The starting design is a 67-residue minibinder modelled against a bacterial 6-phosphogluconate phosphatase.

Target: MPPASLIIFDCDGVLIDSEILVCRLTSEELTRVGYPIGVDDVISRFAGRAEPSMIAEIERDWGRPVPPSYYKQIRWRIARSYPTELRAIPEVAETLAQVESPICVASSSYPEKLLAGLRITGLLNLFGDNVVSATRVAHGKPAPDVFIYAAGWMRTPVDECIVVEDSVPGVRAACAAGMRVLGFVGGRHCRPGHGAALLAAGAESVLERMGDLRSVVPEVFGERCFTPERGASIGNPSAVS

Starting binder: MISEKELYKFLEKIAEKMTPEERFEMLESTGFFDDDDDDYSDDLSDAERDISIAFTIVLLENLPKDD

Folding the sequences together gives this model.
Amino acid sequence: MPPASLIIFDCDGVLIDSEILVCRLTSEELTRVGYPIGVDDVISRFAGRAEPSMIAEIERDWGRPVPPSYYKQIRWRIARSYPTELRAIPEVAETLAQVESPICVASSSYPEKLLAGLRITGLLNLFGDNVVSATRVAHGKPAPDVFIYAAGWMRTPVDECIVVEDSVPGVRAACAAGMRVLGFVGGRHCRPGHGAALLAAGAESVLERMGDLRSVVPEVFGERCFTPERGASIGNPSAVS
Amino acid sequence: MISEKELYKFLEKIAEKMTPEERFEMLESTGFFDDDDDDYSDDLSDAERDISIAFTIVLLENLPKDD
């Protein structure tokens, strides 16, 4: 197993703390239109789920359609909240400033949302042009496409890539790409048990804070990670000496 | 051709002439609210995409901030 030479980051819930913001606004707007639901319930039932799936469940429970005004108002509020309330995940800027290996972003978001979020939180300059949106590929997570595209963009073999992901579909996508993957649960939308779900999906370990990245992947911070000659050489032709 | 700073200044002038409702409608048309489940045409050139991204950022920064 060669040392990692590229870190590929998901964006939402890994670099920017966007999931908690959306969950709070969702709770407020659903409550306003007559479906009372607190933030903690939105997080536990719906965080990380696509809006159509959430709405279908709500309409089944409520017994009536969600009013059209919900859709316009939730979008309006998300847009107004992005520049004023969206925050970087803690320790991201400090940690990534210390990484010596190349880094990039691979996200399911449309480029307009992805780049806006990175710029608003002040993280875009860390990545430059190395930001890959799902519109570059045919199939979204859990298909491996976006991670394979990112590795090709960065000219890095898949077995030298490590992915940081907060979602089960994202972890599955990284595994399908043949890449190592670290689960991340430092976003405010993560609840007890989420780390276990990421491990079950194939994450090799789980980070609770972005700052823990150095202890798990020291090689990308400029520390040599040579394994002892025999104990660590992958497929060491038995140097039969 | 045009620098990123010049592009942003140009787009800011355009946004300043728009009503809040016009800014929101334009933001909806940029793909900001679109997820990978939407079937939008993805035939923008790289230059058109760069303009769309810049305009999205400008529009977001120029929405009314009142609740």
């Amino acid at each position: 197993m060669p040392p990692a030479s590229l870190i590929i980051f998901d964006c939402d819930g890994v670099l920017i703390d966007s999931e908690i913001l959306v969950c709070r606004l969702t709770s407020e707007e659903l409550t306003r239109v007559g479906y009372p639901i607190g933030v903690d319930d939105v997080i536990s039932r719906f965080a990380g789920r696509a809006e159509p799936s959430m709405i279908a469940e709500i309409e089944r429970d409520w017994g009536r359609p969600v009013p059209p005004s919900y859709y316009k108002q939730i979008r309006w509020r998300i847009a107004r909240s992005y520049p004023t309330e969206l925050r970087a995940i803690p320790e991201v800027a400090e940690t990534l400033a210390q990484v010596e290996s190349p880094i990039c972003v691979a996200s399911s978001s449309y480029p307009e949302k992805l780049l806006a979020g990175l710029r608003i939180t002040g993280l875009l300059n860390l990545f430059g042009d190395n930001v890959v949106s799902a519109t570059r590929v045919a199939h979204g997570k859990p298909a491996p496409d976006v991670f394979i595209y990112a590795a090709g963009w960065m000219r890095t073999p898949v077995d030298e890539c490590i992915v940081v992901e907060d979602s089960v579909p994202g972890v599955r996508a990284a595994c399908a790409a043949g890449m190592r993957v670290l689960g991340f649960v430092g976003g405010r939308h993560c609840r007890p048990g989420h780390g276990a779900a990421l491990l079950a999906a194939g994450a090799e370990s789980v980070l609770e804070r972005m700052g823990d990245l150095r202890s798990v992947v020291p090689e990308v911070f400029g520390e040599r990670c040579f394994t002892p000659e025999r104990g660590a050489s992958i497929g060491n032709p038995s140097a039969v000496s | 051709m045009i620098s990123e700073k010049e592009l942003y200044k140009f787009l800011e002038k355009i946004a300043e002439k728009m009503t809040p409702e016009e800014r929101f409608e334009m933001l909806e048309s940029t793909g900001f609210f679109d997820d990978d489940d939407d079937d939008y045409s993805d035939d923008l050139s790289d230059a058109e995409r760069d303009i769309s991204i810049a305009f999205t950022i400008v529009l977001l920064e120029n929405l009314p901030k009142d609740d």

The binder lies across a mostly helical surface. Its third helix sets R49, S52, I53 and T56 around target E112, while F24 in its second helix and loop residues F32 and F33 cover the target's K72 to Y82 stretch. Its tail reaches target R80. All structures and outcomes here are computational predictions, and none was measured in an experiment.

The first candidate combines F32L, T56S and I57V. Loop residue F32 rests on target A79, Y82 and K113; in the third helix, T56 meets E112 and I57 meets A116 and R119. It scores far below the starting baseline, with no reliable pose. All three side chains shrink, probably leaving the interface underfilled.

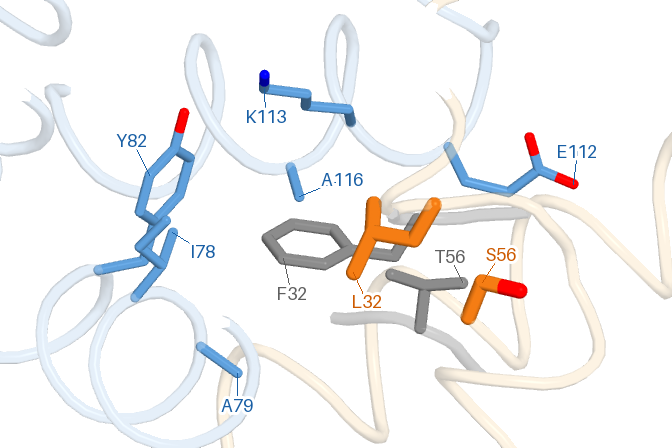
F32L and T56S near target A79, Y82, E112 and K113, with old side chains gray, new ones orange and target residues blue. Each close-up shows one of several predicted models, with close polar atoms joined by dashes; the discussion ignores those that don't recur across predictions.

D42T and P64K alter two loops. D42 grazes target T135, while P64 lies against W76 and hydrogen-bonds to R80 through its backbone. Predicted binding is much weaker, and the placement is uncertain. A lysine near R80 may be repelled.

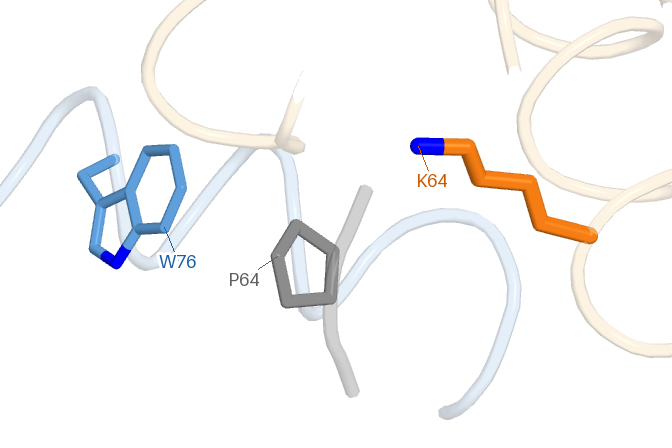
P64K, superimposed, beside target W76.

Next, F33Y adds a hydroxyl to the ring lying on target R75, and D42E lengthens the acid near T135. The predicted effect is strongly negative. Without a dependable pose, these modest changes offer no clear explanation.

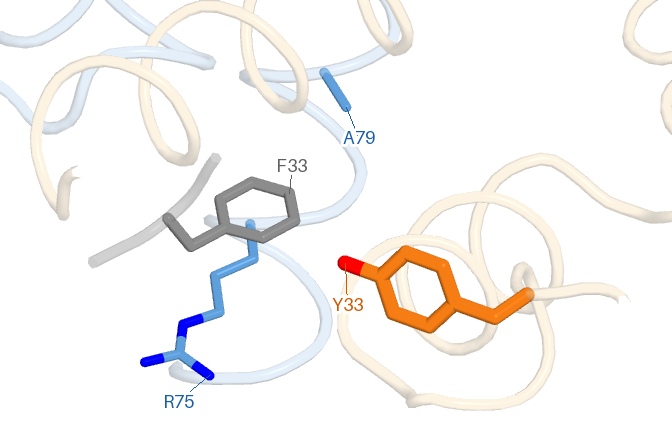
F33Y, superimposed, near target R75 and A79.

F24P, Y40F and L63V change residues that touch target K72, R75 and W76, then Y110, then A79 and R80, respectively. This candidate falls far below the baseline and finds no convincing pose. Proline is the likeliest cause, since it removes a broad ring and can disrupt the second helix.

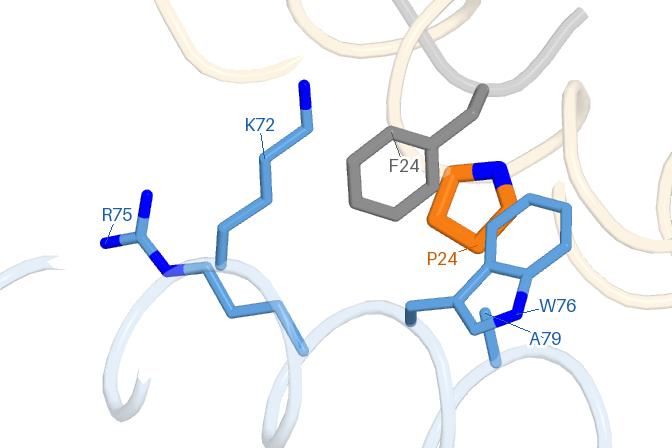
F24P, superimposed, near target K72, R75 and W76.

D34A, D42N, D46I and R49L remove four charges. D34 touches target Y110 and D42 skims T135; in the third helix, D46 pairs with R136 and R49 with E112. Predicted binding is far weaker, with no settled pose. Giving up the helix's salt bridges is a plausible cost.

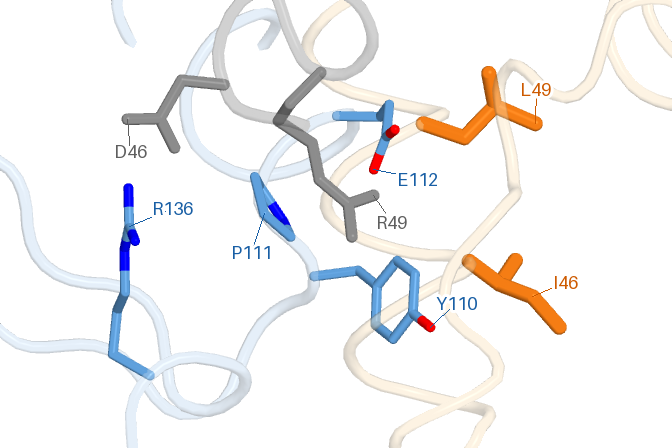
R49L and D46I, superimposed, near target E112 and R136.

Another candidate joins R49L to D34L, L63K and K65E, affecting contacts with target P111 and E112, Y110, A79 and R80, and T84, respectively. It scores far below the baseline, and the model cannot place it reliably. R49L again removes a partner for E112, and K63 could bring a like charge to R80.

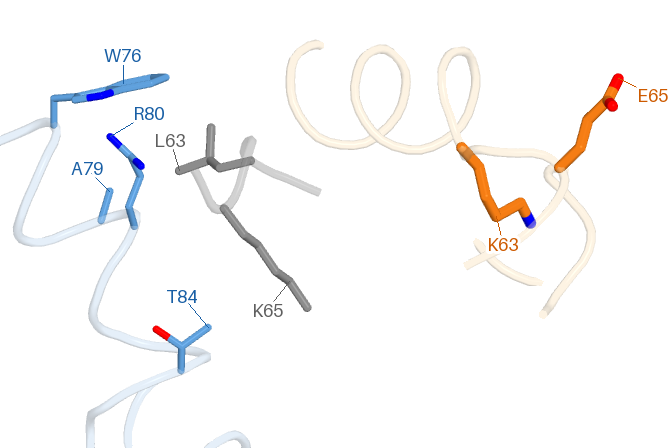
L63K and K65E, superimposed, near target A79, R80 and T84.

F33D replaces the ring on target R75, while S52R replaces a serine hydrogen-bonded to E112. The predicted effect is sharply negative. Both new residues form salt bridges with those partners, but binder E28 loses its bridge to R75 and binder D35 approaches the target's acidic E51. New charge pairs apparently cannot make up for the disturbed packing.

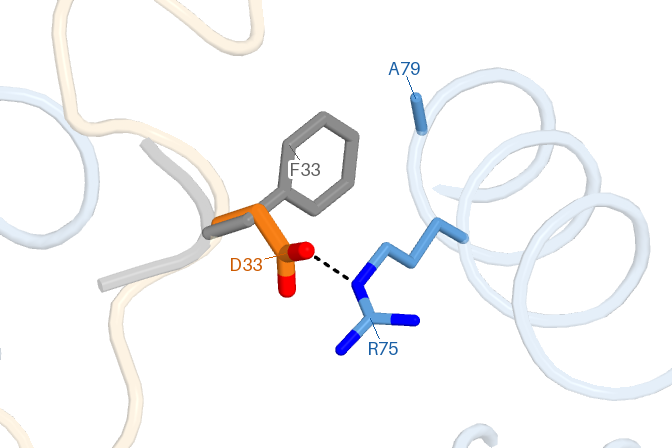
F33D near target R75 and A79.

L60I changes a third-helix residue resting on target A79, and D67E lengthens the terminal acid paired with R80. Predicted binding is weaker. I60 touches P83 instead, and E67 only brushes Q73 and R80, so either the altered shape or the lost bridge could be responsible.

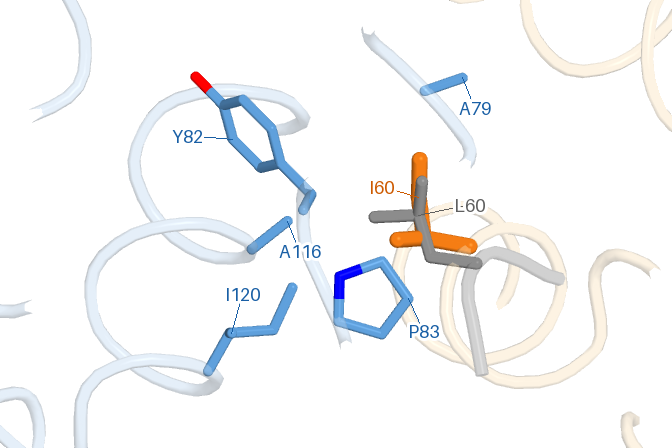
L60I near target A79 and P83.

F24W enlarges the ring on target K72, R75 and W76, and I53L reshapes the side chain on P111, E112 and L115. The pair scores far below the baseline. W24 loses K72, while L53 trades P111 and E112 for A116. Both sites may depend on shape as well as hydrophobicity.

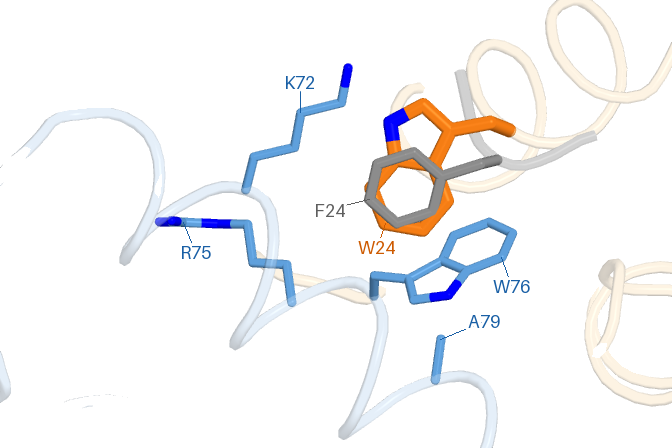
F24W near target K72, R75 and W76.

Y40F returns, now with P64S, changing the ring on target Y110 and the proline on W76. The predicted effect is positive, and both substitutions enter the baseline. F40 keeps Y110 and adds T135, S64 touches P83, and binder F33 reaches I78. Binder L63 now supplies the backbone hydrogen bond to R80. The loops seem to settle differently, though neither substitution can be credited alone.

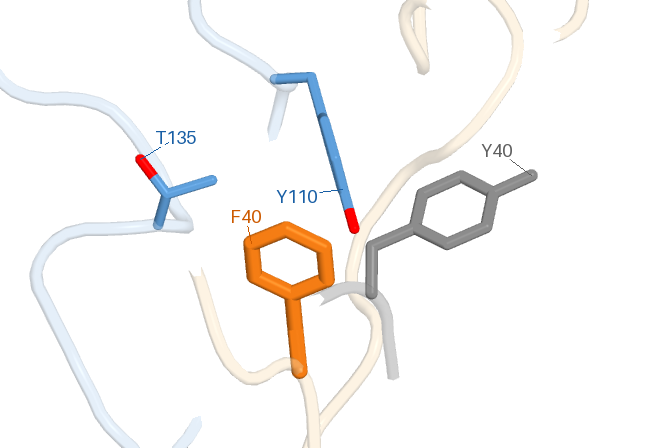
Y40F, superimposed, near target Y110 and T135.

L27F and D36Y put aromatic rings where second-helix L27 barely reaches target A79 and loop residue D36 skims S108. Predicted binding is much weaker, and no trustworthy pose emerges. Crowding is possible, but the contacts do not settle the cause.

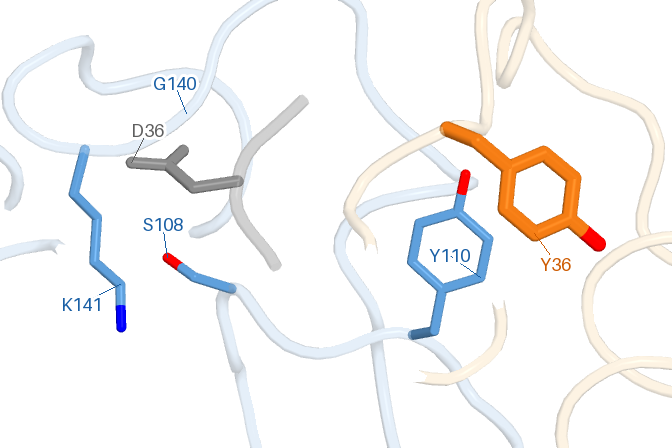
D36Y, superimposed, near target S108 and Y110.

K5Q, E28M and D38S come next. K5 has no steady contact, second-helix E28 forms a salt bridge with target R75, and loop residue D38 grazes A138 to G140. The candidate scores above the baseline and replaces it. M28 lies against R75, binder E25 pairs with K72, and the backbone of binder D34 bonds to that of Y110; Q5 and S38 make no lasting contact. Nonpolar packing along R75 may be an adequate replacement for the charge pair.

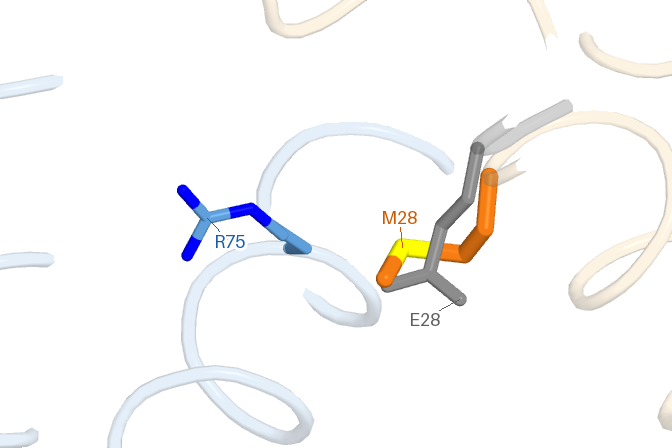
E28M beside target R75.

D34A, D36F, S45T and D66V all fall in loops. In the baseline, D34 hydrogen-bonds to the backbone of target Y110, D36 to S108, and D66 through its backbone to R80; S45 has no steady partner. Predicted binding is stronger, and all four are carried forward. F36 sits against target E51, R75 and I78, A34 rests on Y110, and binder D35 pairs with K113, while T45 and V66 lack steady contacts. The new aromatic packing plausibly outweighs the lost hydrogen bonds. Since D36Y fared badly with a different partner and baseline, that benefit may depend on context.

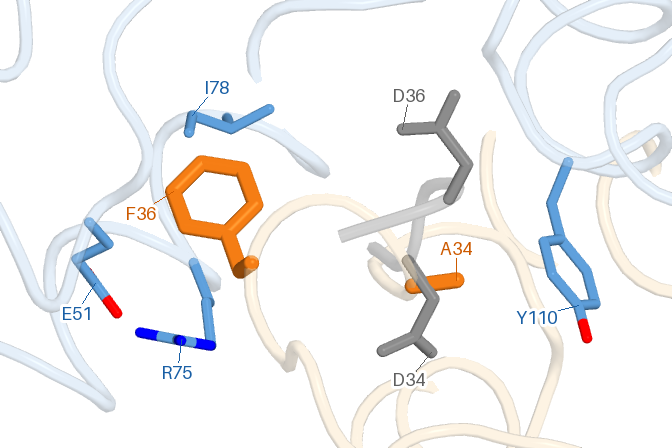
D36F and D34A, superimposed, near target E51, R75, I78 and Y110.

T30Y, F32D and T56H converge on target E112, which T30 skims, T56 touches, and F32 contacts along with Y82 and K113. The predicted effect is heavily negative, leaving no credible pose. D32 would replace a ring with an acid beside E112, and the two bulkier residues may crowd the site.

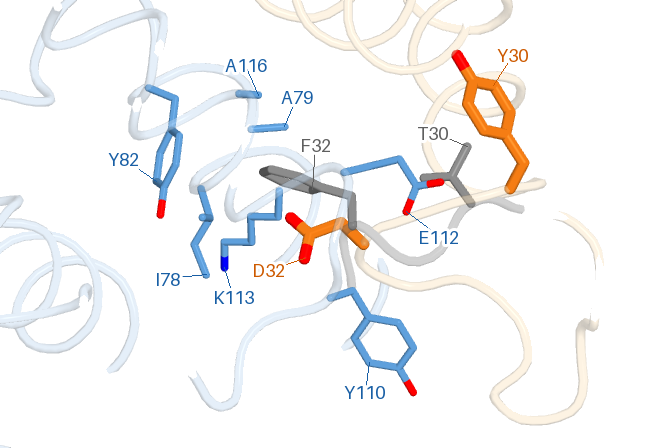
F32D and T30Y, superimposed, near target Y82, E112 and K113.

I53D puts an acid where isoleucine meets target P111, E112 and L115, and L63M changes the residue on W76, A79 and R80. This candidate scores below the baseline. M63 keeps those contacts. D53 hydrogen-bonds to the backbone of E112 but sits near its negative charge, making repulsion the likelier explanation.

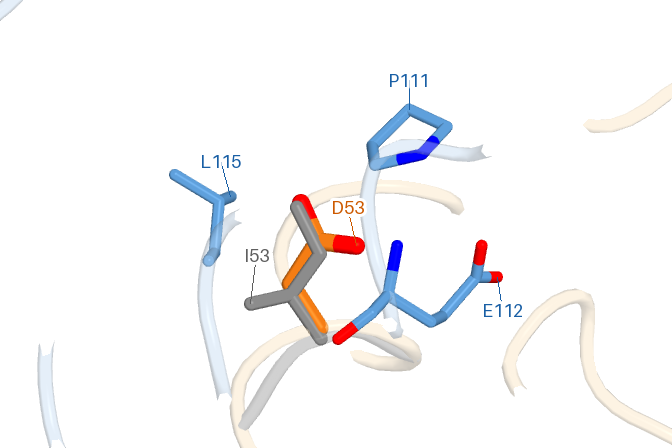
I53D near target P111, E112 and L115.

P20N, R49K and L60F change a second-helix proline grazing target W76, the arginine on P111 and E112, and the leucine on A79. Predicted binding is far weaker. N20 stays peripheral, and F60 spreads onto Y82, P83, A116 and I120, but K49 holds no steady contact. As with R49L, losing the arginine may be costly, although the larger ring could also displace the helix.

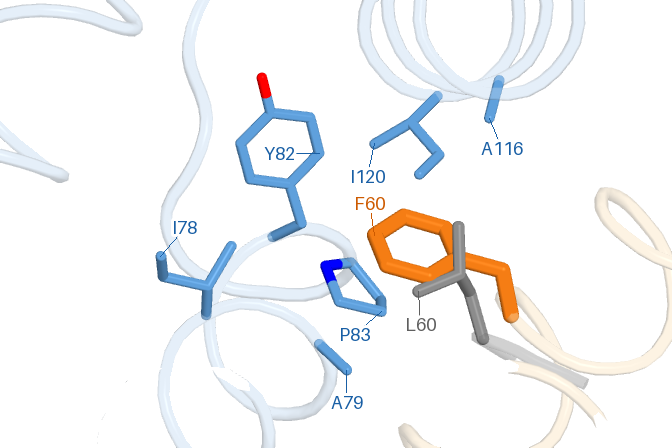
L60F near target A79, Y82, P83, A116 and I120.

The best design carries K5Q, E28M, D34A, D36F, D38S, Y40F, S45T, P64S and D66V. It scores far above the start, with a confidently predicted interface.

Final binder: MISEQELYKFLEKIAEKMTPEERFEMLMSTGFFADFDSDFSDDLTDAERDISIAFTIVLLENLSKVD

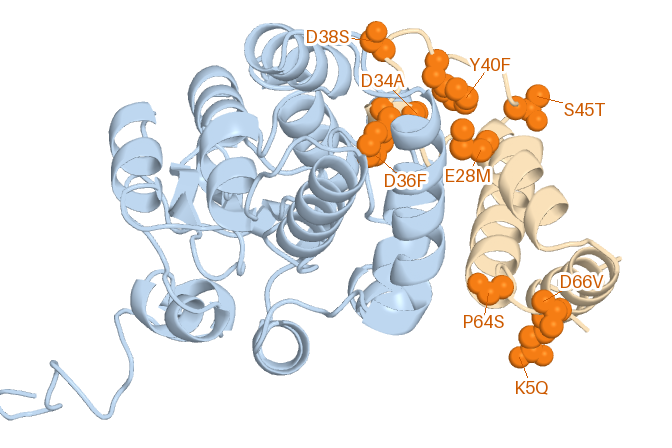
The final complex, with the target pale blue, the binder pale orange and the changed side chains as orange spheres.

The predictions favor nonpolar cover for the target's R75 to Y82 region, supplied by binder phenylalanines 24, 32, 33 and 36 and leucines 60 and 63, with F40 on target Y110. In the third helix, they favor R49 paired with target E112, small polar S52 and T56 beside it, isoleucines 53 and 57 against the target's P111 to R119 stretch, and D46 paired with R136. Most room for change appears to lie in the loops. Because substitutions always came in groups, these preferences are inferences, but they argue against proline at 24, acids at 32, 33 or 53, lysine near target R80, and replacing R49, even with another positive charge.